Student: The target is a SLAP domain-containing protein from Fictibacillus.

Target sequence: MQRLMFEQKWDQTISEQDRALITNLFEQSKHEEGAPVKFTFVRSALNHKGDLLVMCLLHHFGGETLTFSEQELTYYEKGSAVAQSVFTITHTALPPHTSMPWTFIFPKQTVMKQPTLAHGELRL

Starting binder: MAKKLIEKFKKALKKAKEEGIPEIAIRSGPFPFYMEGLIDEIRASGNLTEEEKKEFEEAIKAYDEFDAKYINPNQ

All structures and effects on binding are computed predictions, untested by experiment. What do the binder substitutions F33E and E36P do?

Tutor: The design is far inferior by the score. In the binder's third helix, Phe33 originally lies against target strand residues including Ala45, Leu53 and Met55, while Glu36 hydrogen-bonds to target His48. Afterward, no reliable pose emerges. A charge on that greasy patch and a proline within the helix could each be responsible.

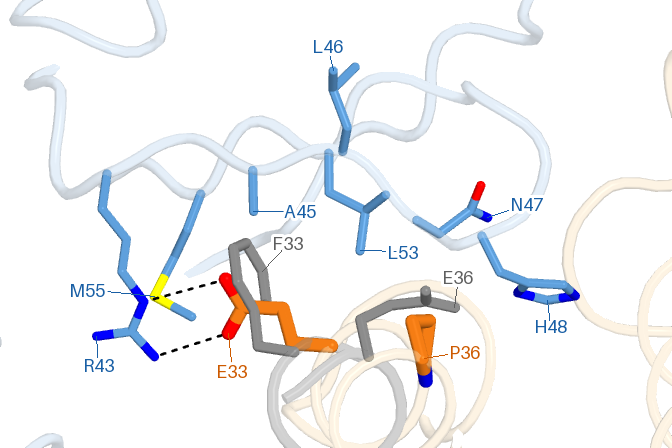
F33E and E36P near target Ala45, His48, Leu53 and Met55, with old side chains gray, new ones orange and target residues blue. Throughout, dashed lines are the polar contacts of just the one model drawn; a bond that most other predictions lack is treated as absent in the text.

Student: What about G29H with Y63L?

Tutor: By the score, it is inferior to the parent sequence, still the starting binder. Loop residue Gly29 makes a backbone hydrogen bond to target Thr103; histidine instead bonds to target Thr13 and the Lys9 backbone, and the binder shifts. Leu63 touches target His48 as the tyrosine does. The new bonds may not compensate for moving the loop.

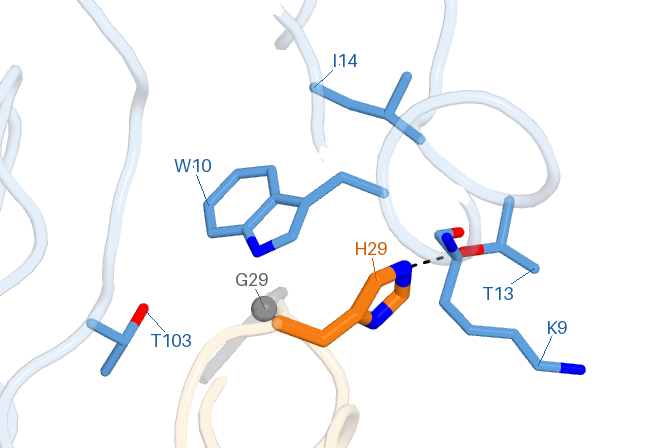
G29H with target Lys9, Trp10, Thr13 and Thr103.

Student: How do F33M and E36Q fare?

Tutor: They give an inferior design. Met33 covers most of phenylalanine's patch but misses target Thr103. Gln36 keeps the hydrogen bond to the backbone of target His48 but loses the one to its side chain. Either the aromatic ring or the carboxylate may matter, or both.

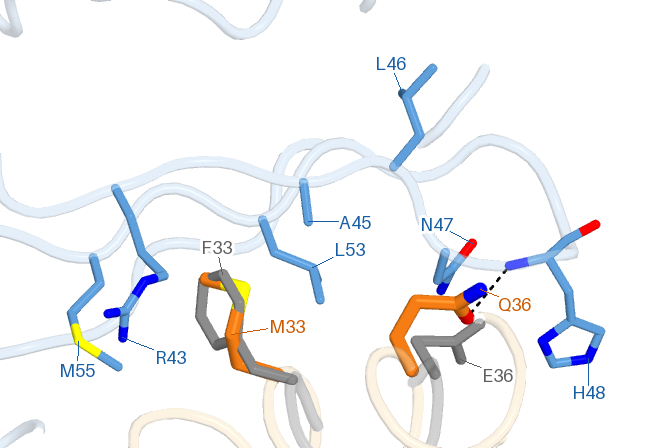
F33M and E36Q with target Ala45, His48, Leu53 and Met55.

Student: And I39F with Y63K?

Tutor: That pair is far inferior by the score. Ile39 and Tyr63 meet target His48 from the binder's third and fourth helices. Phe39 retains contact, but Lys63 only grazes it, and binder Arg27 leaves target Ile105. A flexible lysine probably supports the histidine less well than a ring does.

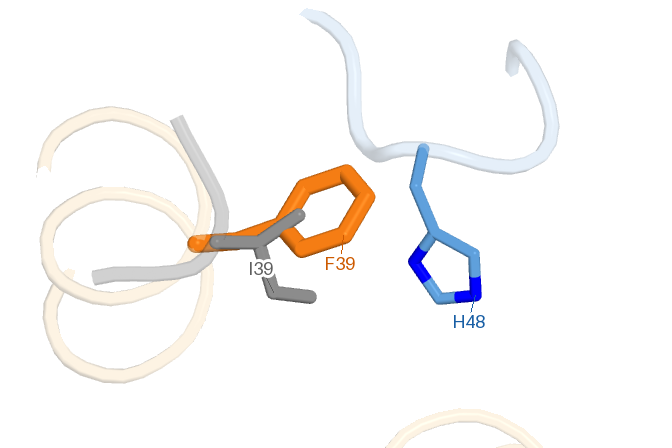
I39F beside target His48.

Student: What happens with A25E and P30V?

Tutor: The design is about level with the parent sequence, which stays in place. Position 25 has no lasting target contact either way. Pro30 rests on target Trp10, Thr13 and Ile14, whereas valine meets Ile14 and Met55. The binder shifts, finding other contacts with target Trp10 and Thr13 while losing those with Lys9, His91 and Ile105, so gains may offset losses.

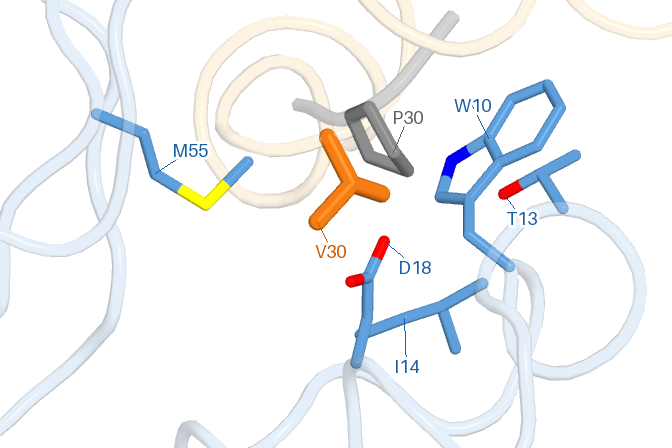
P30V with target Trp10, Thr13, Ile14 and Met55.

Student: What comes of F33L and N74G?

Tutor: The score rates this far inferior. The binder has no dependable placement once Phe33 is gone from its patch and Asn74, in the tail, from target Phe87. Leucine is hydrophobic but may be too small to replace a broad ring, though the tail substitution could contribute.

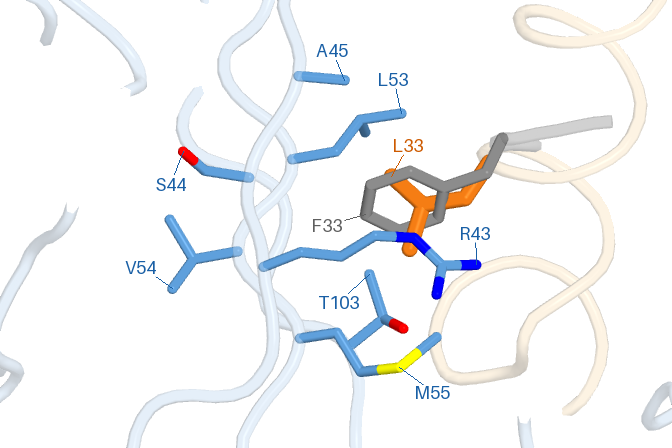
F33L with target Arg43, Ala45, Leu53 and Met55.

Student: And P32F alone?

Tutor: It is inferior. Pro32, early in the third helix, sits against target Leu53. Phenylalanine goes to target Ile105 instead, while binder Arg27 loses that contact and binder Ser28 loses a hydrogen bond to target Thr103. The larger ring seems to unsettle its neighbors.

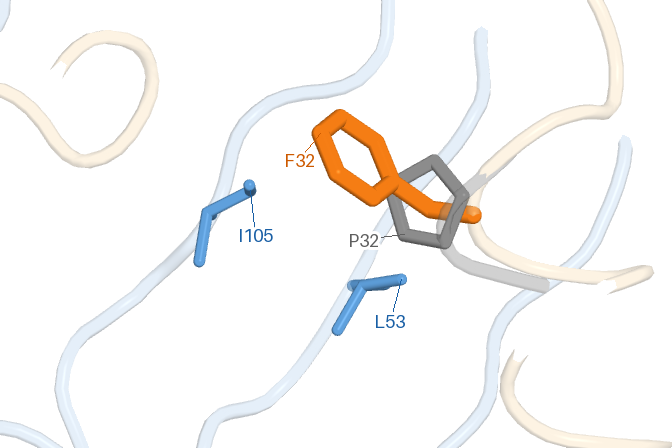
P32F with target Leu53 and Ile105.

Student: What do D67Q and N74F do?

Tutor: They make the design inferior by the score. Asp67, in the fourth helix, forms a salt bridge with target Lys49, which neutral glutamine cannot preserve. Phe74 only skims target Phe87, where asparagine makes steady contact. The lost charge pair is a plausible cause, but it is not isolated.

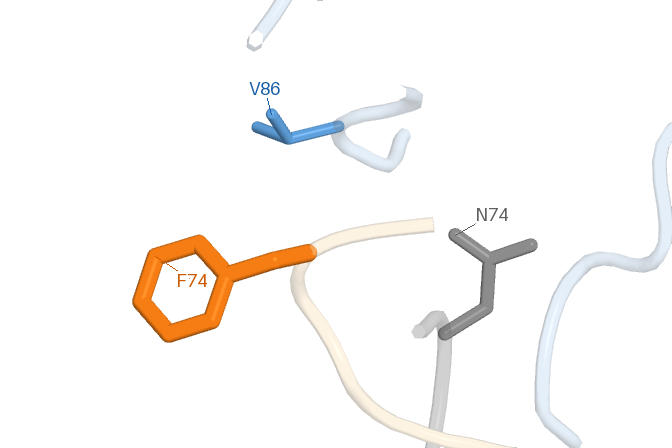
N74F near target Val86, with the old binder laid onto the new pose.

Student: How about R27Y and K61E?

Tutor: This design is inferior to the parent sequence. Arg27, in the second helix, lies along target Ile105, while tyrosine just brushes Ile105 and Thr103. Position 61 makes no steady contact before or after. Arginine's flexible reach may fit better, and both substitutions also remove positive charge.

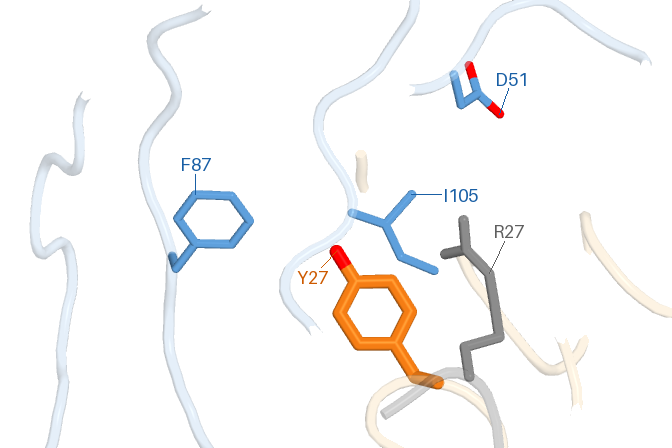
R27Y with target Asp51, Phe87 and Ile105.

Student: And R27H with S28D?

Tutor: The result is inferior by the score. His27 scarcely reaches target Ile105. In the adjoining loop, Asp28 keeps serine's contacts with target Trp10 and Trp102 but loses a hydrogen bond to Thr103, and the pose moves. Either substitution could account for the decline.

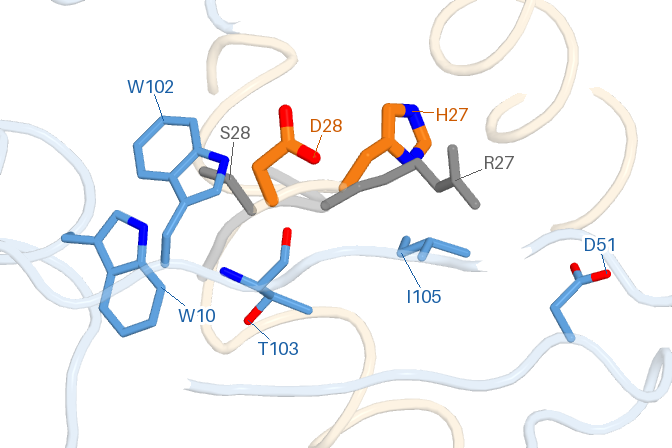
S28D and R27H with target Trp10, Trp102, Thr103 and Ile105.

Student: What about R27K and N72K?

Tutor: The score is essentially unchanged, and neither is carried forward. Lys27 touches target Ile105 only lightly, position 72 remains without a steady partner, and binder Pro32 loses target Leu53. A long, positive side chain at 27 may therefore matter more than close packing.

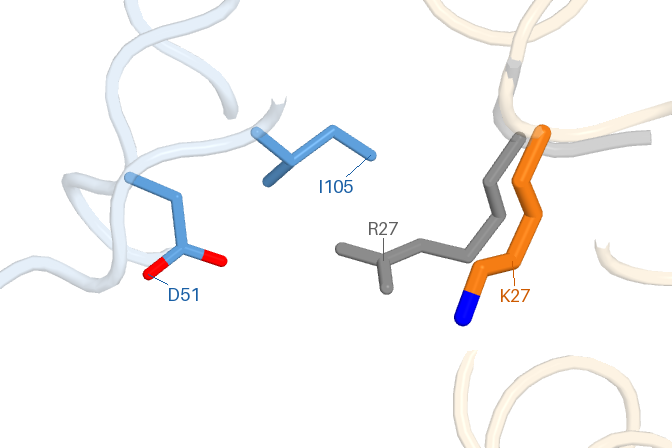
R27K with target Asp51 and Ile105.

Student: What does S28H do?

Tutor: It is superior by the score and joins the parent sequence. His28 preserves serine's backbone bonds to target Trp10 and Thr103 and its contact with Trp102, while its side chain adds a hydrogen bond to the Thr103 backbone. Binder Ile24 also gains contact with target Glu7. Histidine apparently reinforces the loop's existing pairing with the target strand.

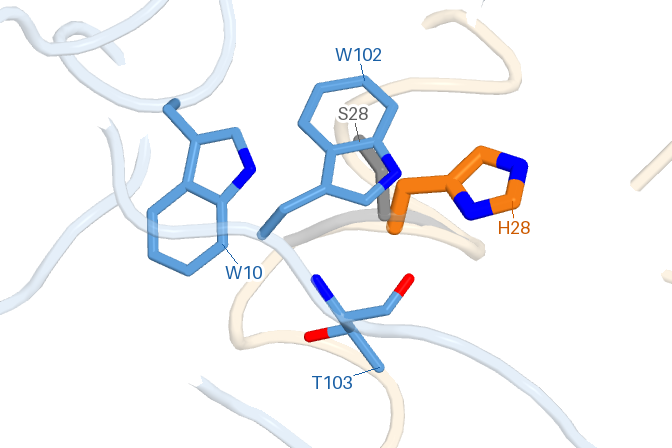
S28H with target Trp10, Trp102 and Thr103.

Student: How do E36W and D64V fare?

Tutor: Against the new parent sequence, they are far inferior. Glu36 and Asp64 both hydrogen-bond to target His48, and with their replacements the binder finds no convincing pose. That histidine seems to need polar partners, and tryptophan's bulk may also interfere.

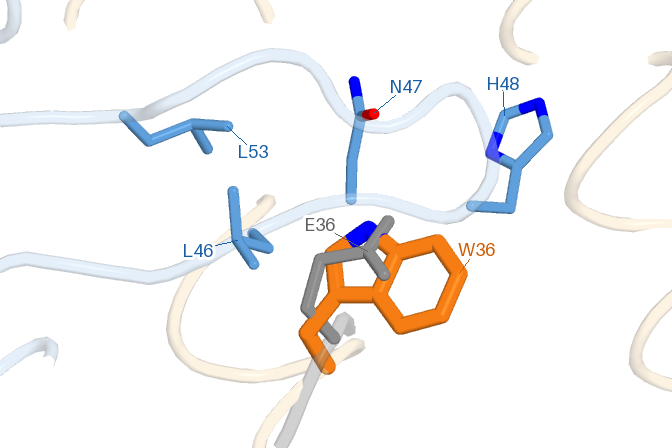
E36W with target Leu46, Asn47, His48 and Leu53.

Student: And R27H by itself?

Tutor: It is inferior by the score. Histidine keeps little of arginine's contact with target Ile105, and binder Ile24 loses target Glu7, although binder Ile21 gains target Lys9. This isolates position 27, where a shorter, mostly neutral ring appears to lack the reach or charge of arginine.

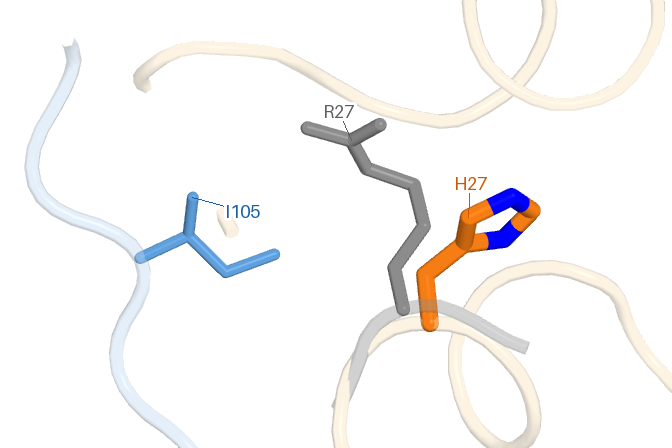
R27H beside target Ile105.

Student: What happens with D64W and N74S?

Tutor: The design is far inferior. Trp64 still touches and hydrogen-bonds to target His48, but binder Glu36 and Ile39 lose their packing there, and Arg27 comes off target Ile105. Ser74 gives up an already faint contact near target Phe87. Crowding around His48 seems the likelier cause.

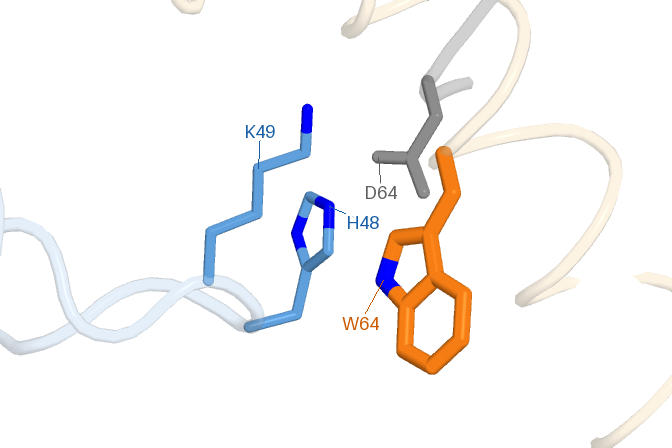
D64W with target His48 and Lys49.

Student: What about G20N and I24T?

Tutor: By the score this design is superior, and both substitutions are kept. Thr24, in the second helix, retains isoleucine's contacts with target Glu7, His91 and Trp102. Its backbone now bonds to target Trp10, while that of binder His28 stops doing so. Loop residue Asn20 grazes target Lys9, where glycine has no steady contact. A smaller, polar residue may suit the partly polar surroundings of 24, but the credit cannot be divided.

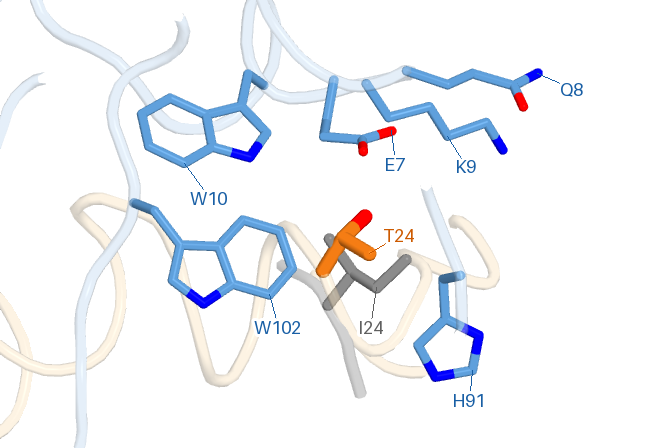
I24T with target Glu7, Trp10, His91 and Trp102.

Student: And I21L with E41K?

Tutor: This is superior by the score, so both carry forward. Loop residue Ile21 hardly meets target Thr13, whereas leucine settles against target Lys9, perhaps because its branching fits lysine's hydrocarbon stem. Position 41, in the third helix, has no steady target contact either way, so contacts cannot explain any part it plays.

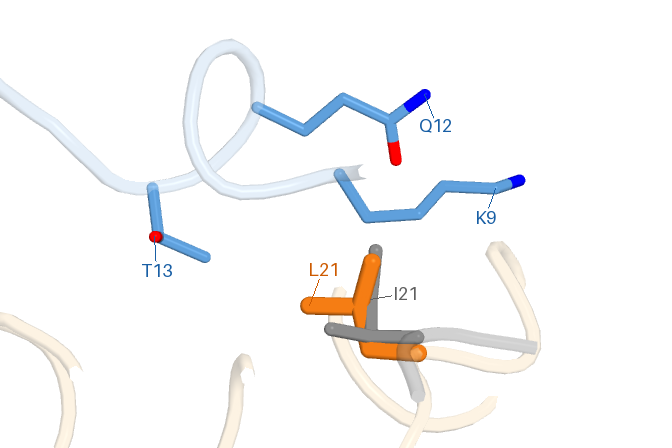
I21L with target Lys9, Gln12 and Thr13.

Student: Which design is best overall?

Tutor: The one carrying G20N, I21L, I24T, S28H and E41K. It is far superior to the start by the score, and its interface is confidently predicted.

Its sequence is: MAKKLIEKFKKALKKAKEENLPETAIRHGPFPFYMEGLIDKIRASGNLTEEEKKEFEEAIKAYDEFDAKYINPNQ

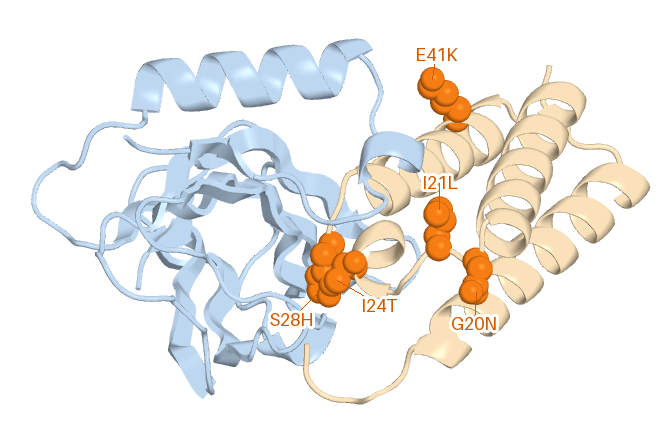
The final complex, with the target pale blue, the binder pale orange and side chains that differ from the start as orange spheres.

Student: What does this target want from a binder?

Tutor: The predictions favor a broad aromatic side chain, Phe33, on the target's Ala45, Leu53 and Met55 patch, with compact Pro32 beside it. Around target His48, they favor hydrogen bonds from acidic Glu36 and Asp64 and packing from Ile39 and Tyr63, with Asp67 pairing with target Lys49. Along target Thr103, they favor His28 and Gly29, preceded by a long, positive residue at 27. Leucine at 21 and threonine at 24 appear to suit the region near target Lys9 and Trp10, although these preferences, like most here, rest on paired substitutions.

The predictions argue against replacing the binder's ring at 33, putting rings at 27 or 32, removing its acids near target His48 and Lys49, or crowding that histidine with bulky side chains.